Side-chain changes in an antibody Fv against a bacterial WYL domain-containing protein

Target sequence, possibly a single domain of the protein: MVHLKVRFNRRAAFRVYDELNTNITEDEDGNLYTEIEIPNDYNLYNYVFFFGDLVEVLEPEEIRIKIKKMINKIAQKYIT

Starting heavy and light variable domains: VH: EVQLQESGPSLVKPSQTLSLTCSVTGDSITRYRASWIRKFPGNKLEYMGYIGRRGRTLYHPSLKSRISITRDTSKNQYYLQLNSVTTEDTATYYCASLHQGVWGAGTTVTVSS VL: DIVLTQSPATLSVTPGDSVSLSCRASQSVSHFLHWYQQKSHESPRLLIKYAKFLMSGIPSRFSGSGSGTDFTLSINSVETEDFGMYFCQQSESKLFTFGGGTKLEIK

Folding the sequences together gives this model.
């Protein structure tokens, strides 16, 4: 299990409030901040990529680096 | 479970100020964003605006000069104030926490001489 | 603001019929489009979020589809409790807007 601090784009709010049973804080633009516990395996990538660009992992840095590496691998498949 | 209930006058004269209260039970309003929505005769809905969890507001541009949405966290209430009303402001007014799918029962306000 | 145009304005059907309700947006809202039901003397109820995801407790005869500017709410085999108003609502903008509604009524 890894403890993540995450930010969701405001457009995800109907899903976030429906699916997360956590303490959620909004910023002035309606973006949603919360903390989640998730297995540090492929399920973490499945969760994050399900939201697409509507989610950002803020902490911990090691997870941000893992996500960046996976995104680079994905992007290489679409370079012509 | 969170519940919302609107209250206020059912009749307001043209040029006066419409003032409504949204009373919240079951949780603190500091945890929610609240919206005001109205339904006109003829079943049209208009999103009037919201107040965020930290008190910041957003208003429909057509109402911006006349509307005020406020709250009192000690009373666990939200408020709608609409100035200089006309007969076109006759509607059923709702407060809602839209992202949680929670609406008040609505209160009907008639603007008439 | 983003204008949502619903059609038809009224849809008269017999229970058991299958129907489709249209919502068209004046500009792309991607998939940030939601459907509400409002029965007489009740508050609106969220049926479908993000174009196609049914809310908990909503019967499977309801479904949604579409993205961008064209969206459809479908009801397979209408039941008597389904009659009422249906609204679409977009959350692409911070300023939400609703469609003009479709009245589903008994023939």
């Amino acid at each position: 299990m890894v403890h993540l601090k995450v930010r969701f784009n405001r457009r995800a709010a109907f899903r976030v409030y429906d699916e997360l049973n956590t303490n959620i804080t909004e910023d002035e633009d309606g973006n949603l901040y919360t903390e989640i516990e998730i297995p540090n395996d492929y399920n973490l990538y499945n969760y994050v990529f399900f939201f697409g660009d509507l989610v950002e992992v803020l902490e911990p840095e090691e997870i941000r680096i893992k996500i960046k590496k996976m995104i680079n691998k994905i992007a290489q498949k679409y370079i012509t | 479970e969170v519940q919302l209930q609107e209250s206020g006058p059912s009749l307001v004269k043209p040029s006066q100020t419409l003032s409504l209260t949204c009373s919240v039970t079951g949780d603190s309003i500091t945890r929610y964003r609240a919206s005001w929505i109205r339904k006109f005769p003829g079943n049209k809905l208009e999103y009037m605006g919201y107040i965020g969890r930290r008190g910041r507001t957003l208003y429909h541009p057509s109402l911006k000069s006349r509307i005020s949405i406020t709250r009192d966290t000690s009373k666990n209430q939200y408020y709608l104030q609409l100035n200089s009303v006309t007969t076109e402001d006759t509607a059923t007014y709702y407060c809602a926490s839209l992202h949680q799918g929670v609406w008040g029962a609505g209160t009907t306000v008639t603007v008439s001489s | 603001d983003i204008v949502l145009t619903q059609s038809p304005a009224t849809l008269s059907v017999t229970p058991g019929d299958s129907v489709s309700l249209s919502c068209r947006a004046s500009q792309s809202v991607s998939h940030f489009l939601h459907w509400y039901q409002q029965k007489s003397h009740e508050s609106p109820r969220l049926l479908i979020k993000y174009a196609k995801f049914l809310m908990s407790g909503i019967p499977s005869r309801f479904s949604g589809s579409g993205s961008g500017t064209d969206f459809t709410l479908s009801i397979n085999s209408v039941e008597t409790e389904d009659f009422g108003m249906y609204f679409c609502q977009q959350s692409e903008s911070k300023l939400f807007t609703f469609g003009g509604g479709t009245k589903l009524e008994i023939k």

Residues were numbered sequentially along each chain, not by an antibody scheme. All structures and binding outcomes here were computed, and none was measured in an assay.

The site on the WYL domain-containing protein centred on a helical stretch, presenting basic Arg10 and Arg11, aromatic Phe14 and Tyr17, and acidic Asp18, and on a strand and loop with an acidic run from Glu26 to Asp29. At the start, the light chain and heavy CDR-H3 covered the helix, while heavy CDR-H1 and CDR-H2 pointed arginines toward the acidic run. Each design was made from the baseline, the best design so far, and compared with it.

Design 1. Light F96A, in CDR-L3, was predicted to be harmful. Neither Phe96 nor Ala96 touched the target steadily, but light Glu92 and Lys94 stopped packing against target Arg11 and Asp29, respectively, and heavy Arg53 lost its hydrogen bond to the backbone of target Ile24. The ring may have supported the binding loops from behind.

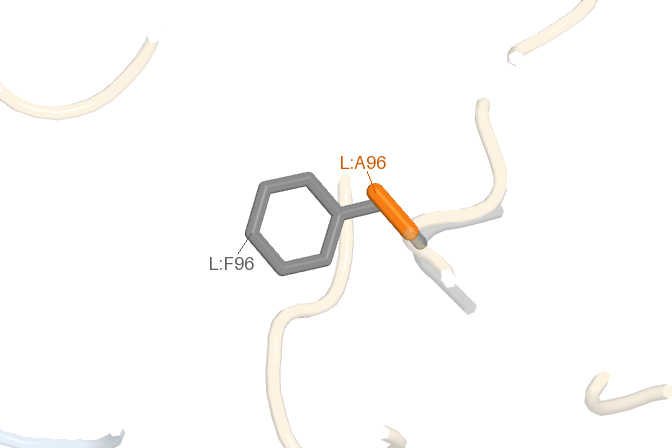
Light F96A, with the old side chain gray and the new one orange; target residues, blue in close-ups, were too distant to draw here. Throughout, dashed lines are the polar contacts of just the one model drawn; the discussion ignores those that don't recur across predictions.

Design 2. Computed binding went down with light K94L in CDR-L3. Leucine lay against target Arg10 and Asp29, as lysine had, but could not form the salt bridge to Asp29. The charge apparently supplied something that packing did not.

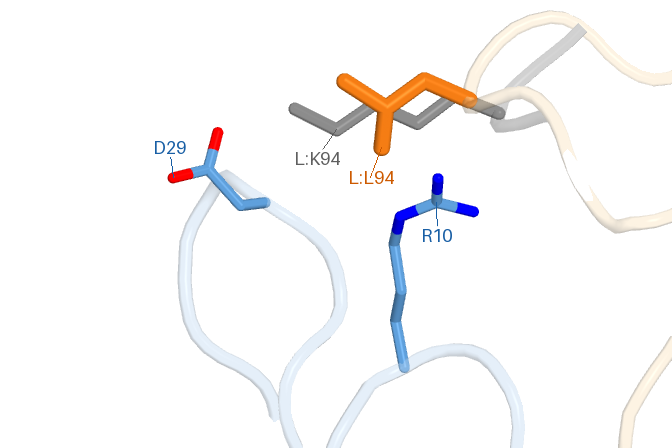
Light K94L with target Arg10 and Asp29.

Design 3. Heavy L98S, in CDR-H3, lowered computed binding. Leu98 had only grazed target Phe14; serine made no stable contact, and the antibody sat differently on the target. Leucine's nonpolar bulk may have helped to shape the loop.

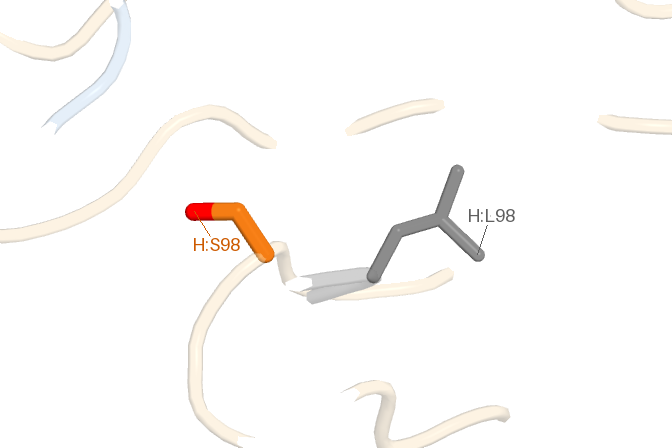
Heavy L98S, with the old binder superimposed on the new pose.

Design 4. Heavy Q100H, also in CDR-H3, was predicted to be helpful and became part of the baseline. Both side chains rested against target Tyr17, so no new contact explained the gain. A flat imidazole ring may have fitted the tyrosine better than a flexible amide did.

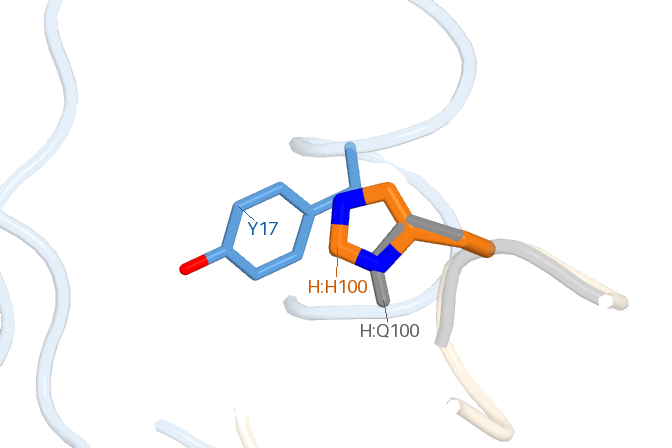
Heavy Q100H with target Tyr17.

Design 5. With heavy L98V, computed binding went down. Valine packed against target Phe14, which leucine had only brushed, so the contacts did not explain the loss. Together with the serine result, this suggested that leucine's particular shape mattered.

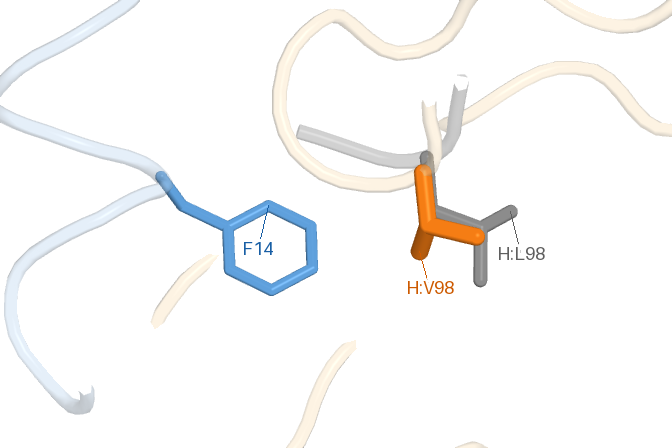
Heavy L98V with target Phe14.

Design 6. Heavy R33P, in CDR-H1, was predicted to be harmful. A salt bridge to target Glu26 gave way to simple packing, and heavy Arg56 lost its salt bridge to target Asp29. Removing a charge facing the acidic run was a likely cause, although proline may also have strained the backbone.

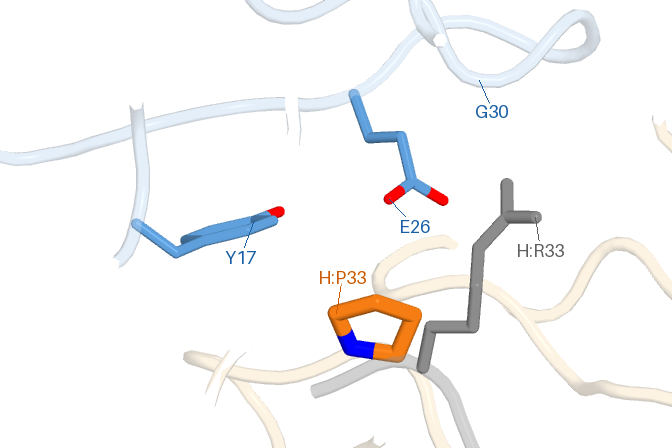
Heavy R33P with target Tyr17, Glu26 and Gly30.

Design 7. The CDR-H2 change heavy R54S was predicted to be harmless, and the baseline stayed as it was. Serine gave up arginine's packing against target Asp27 and Glu28, and the salt bridge from heavy Arg56 to target Asp29 disappeared. These contacts therefore seemed dispensable.

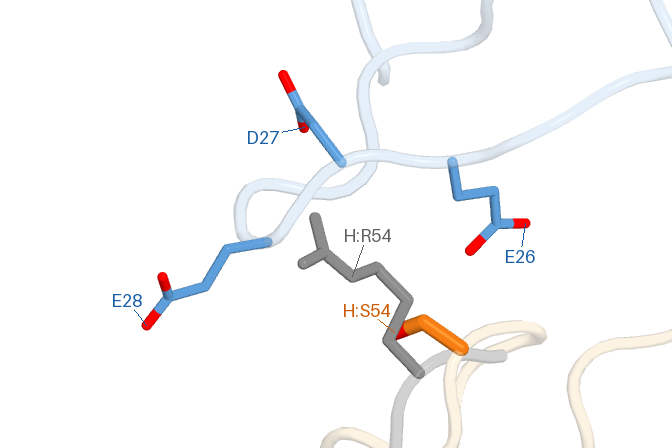
Heavy R54S with target Glu26, Asp27 and Glu28.

Design 8. Computed binding went down sharply with heavy H100N. Asparagine still met target Tyr17, and heavy Arg53 even gained contact with target Thr25, leaving the size of the drop unexplained. A short amide was perhaps a poorer partner for the tyrosine than either histidine or the longer glutamine.

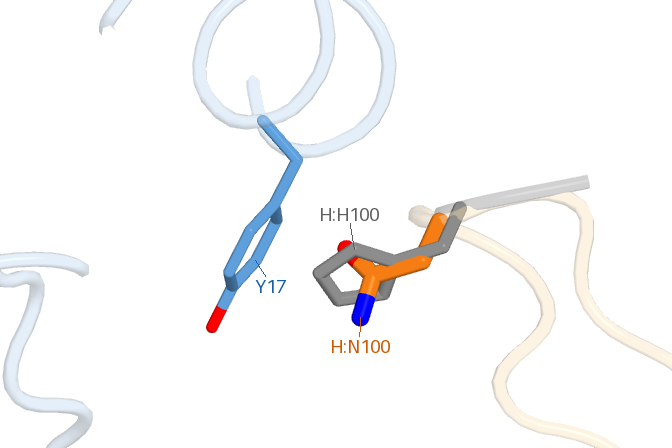
Heavy H100N with target Tyr17.

Design 9. With heavy R53Q in CDR-H2, computed binding went up, and the change joined Q100H in the baseline. Glutamine kept arginine's hydrogen bond to the backbone of target Ile24 and its packing against Glu26. It lost a hydrogen bond to target Tyr17, but gained one to the Glu26 backbone and lay against Thr25. An amide can both donate and accept hydrogen bonds, which probably suited this exposed backbone.

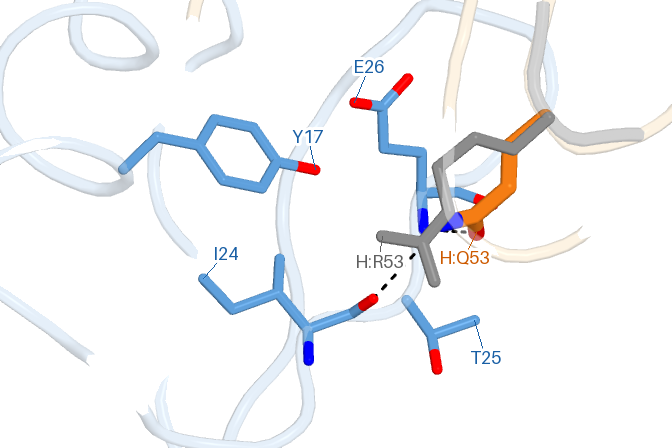
Heavy R53Q with target Tyr17, Ile24, Thr25 and Glu26.

Design 10. Heavy R33T was predicted to be harmful. Threonine leaned on target Tyr17, and arginine's salt bridge to target Glu26 was gone. Heavy Tyr50 and Arg56 engaged Glu26 instead, while heavy Gln53 lost its hold on target Thr25 and Glu26. The replacement contacts apparently did not make up for the original arrangement.

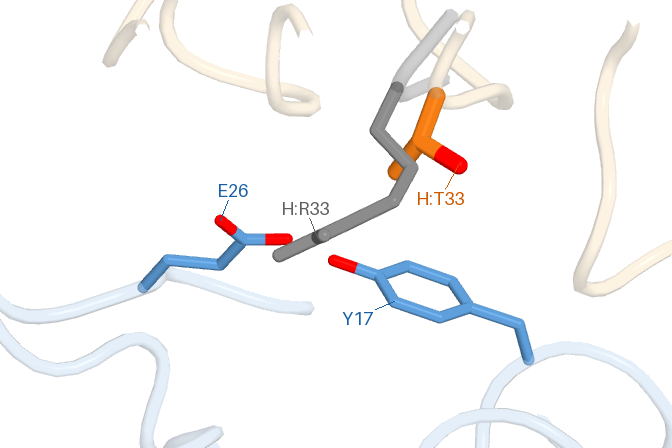
Heavy R33T with target Tyr17 and Glu26, the old binder superimposed on the new pose.

Design 11. Heavy R54K left computed binding about level and was not kept. Arg54 had hydrogen-bonded to the backbone of target Glu26 and rested on Asp27 and Glu28, whereas lysine only skimmed that stretch. As with serine, losing the arginine's contacts seemed to cost little.

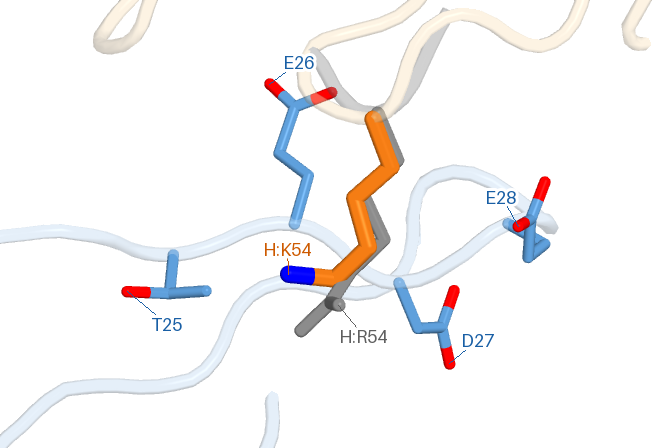
Heavy R54K with target Thr25, Glu26, Asp27 and Glu28.

Design 12. Light Q89T, in CDR-L3, was predicted to be very harmful. Gln89 had scarcely reached target Phe14, and threonine had no lasting target contact. Heavy Gln53 stopped packing against target Glu26, and heavy Arg56 moved its salt bridge from target Asp29 to Glu28. These shifts did not readily explain so large a loss; glutamine may have had a structural role near the junction of the two chains.

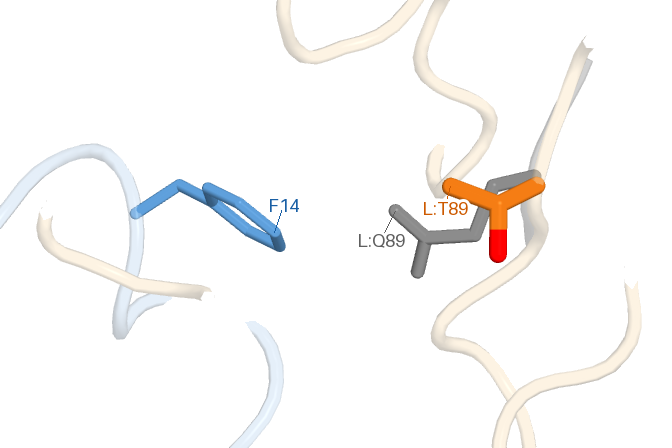
Light Q89T with target Phe14.

Design 13. Light K94D sent computed binding down. Aspartate remained against target Arg10 but lost both the packing and the salt bridge with Asp29, while heavy Gln53 lost its hydrogen bond to the backbone of target Ile24. Like leucine, it pointed to a need for positive charge here.

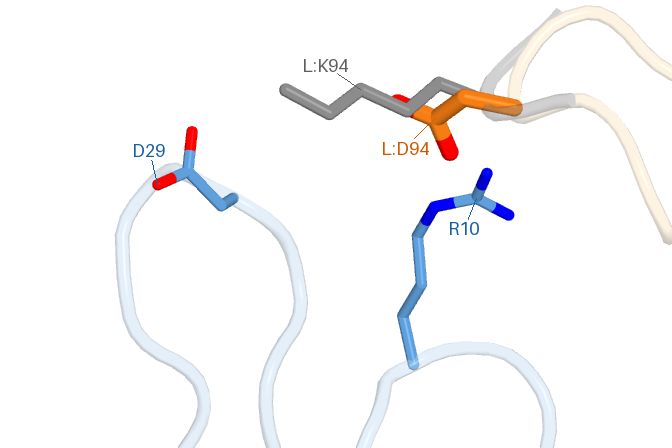
Light K94D with target Arg10 and Asp29.

Design 14. Heavy H100D brought a large fall in computed binding. Aspartate hardly reached target Tyr17, against which histidine had packed, and heavy Arg56 lost its salt bridge to target Asp29. A short, charged side chain was probably a poor match for the aromatic ring, though the asparagine result suggested that charge was not the whole cause.

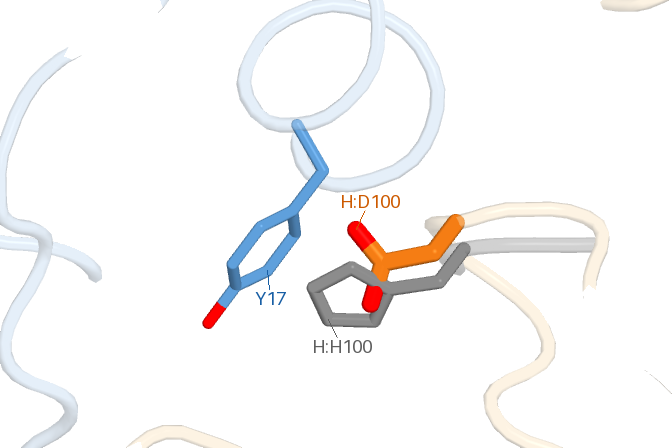
Heavy H100D with target Tyr17.

Design 15. Light S93I, in CDR-L3, was predicted to be harmless but was not carried forward. Both side chains merely brushed target Arg10, and light Glu92 stopped packing against target Arg11. The position appeared to have room for nonpolar bulk without benefiting from it.

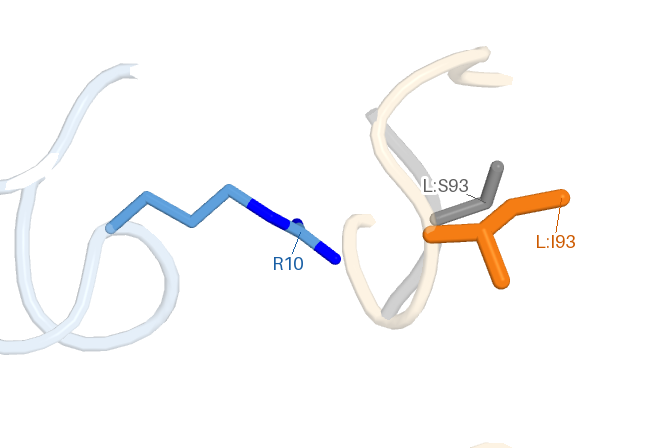
Light S93I with target Arg10.

Design 16. Computed binding went down steeply with the framework change light K49Y. Tyrosine kept the contact with target Phe14 and added packing against Arg15 and Asp18, but replaced the salt bridge to Asp18 with a hydrogen bond. Nearby, light Tyr50 exchanged a hydrogen bond to the target backbone at Arg15 for one at Ala13, and light Phe53 gained contact with Arg15. The lost charge pair, or crowding by the ring, presumably outweighed the gains.

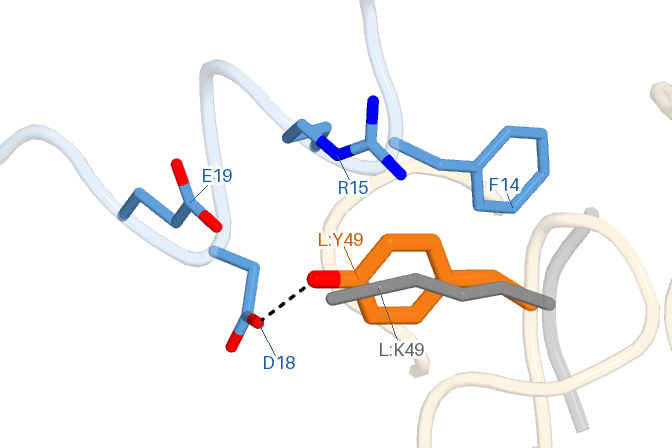
Light K49Y with target Phe14, Arg15, Asp18 and Glu19.

Design 17. Light K94R was predicted to be harmless, and the baseline retained lysine. Arginine preserved the salt bridge to target Asp29, though it no longer packed there and brought its charge close to target Arg10. Beside the leucine and aspartate results, this supported the salt bridge as the important feature.

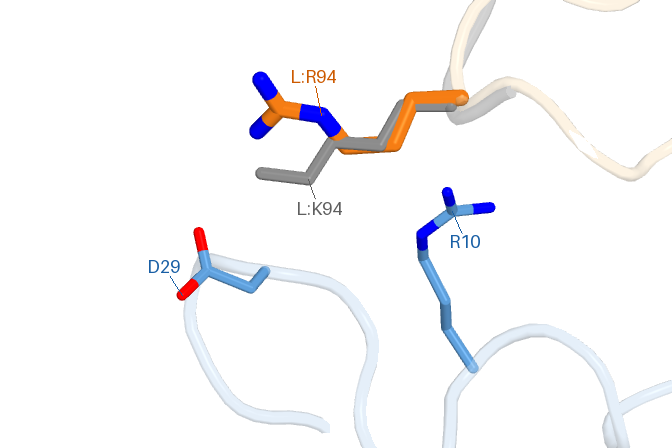
Light K94R with target Arg10 and Asp29.

The best design overall was design 9, carrying heavy Q100H and heavy R53Q, and its predicted binding was far better than that of the starting antibody.

Its sequence: VH: EVQLQESGPSLVKPSQTLSLTCSVTGDSITRYRASWIRKFPGNKLEYMGYIGQRGRTLYHPSLKSRISITRDTSKNQYYLQLNSVTTEDTATYYCASLHHGVWGAGTTVTVSS VL: DIVLTQSPATLSVTPGDSVSLSCRASQSVSHFLHWYQQKSHESPRLLIKYAKFLMSGIPSRFSGSGSGTDFTLSINSVETEDFGMYFCQQSESKLFTFGGGTKLEIK

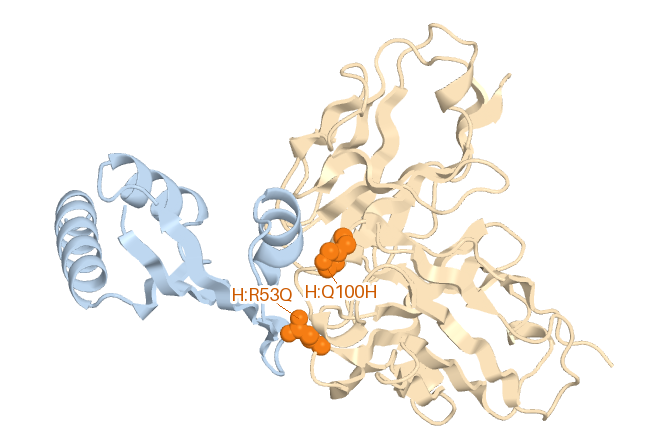
The final complex, with the target pale blue, the binder pale orange, and the side chains changed by heavy R53Q and Q100H as orange spheres.

The predictions favored a binder that enclosed the target's aromatic residues and paired with the charges around them. Heavy His99 and light His34, Leu46 and Tyr50 surrounded target Phe14, and light Glu92 paired with target Arg11, though none of these was varied. Among the residues tried, histidine was preferred at heavy 100, against target Tyr17, and glutamine at heavy 53, along the target backbone at Ile24 and Glu26. Positive charge was favored opposite the target's acids: arginine at heavy 33 for Glu26, lysine at light 49 for Asp18, and lysine or arginine at light 94 for Asp29.

Heavy 54 and light 93 tolerated the changes tried. The predictions argued against trading the salt bridges of heavy 33, light 49 or light 94 for packing, and against short polar side chains at heavy 100. They also favored keeping heavy Leu98, light Gln89 and light Phe96, where smaller side chains lowered computed binding even though the originals made little or no contact with the target.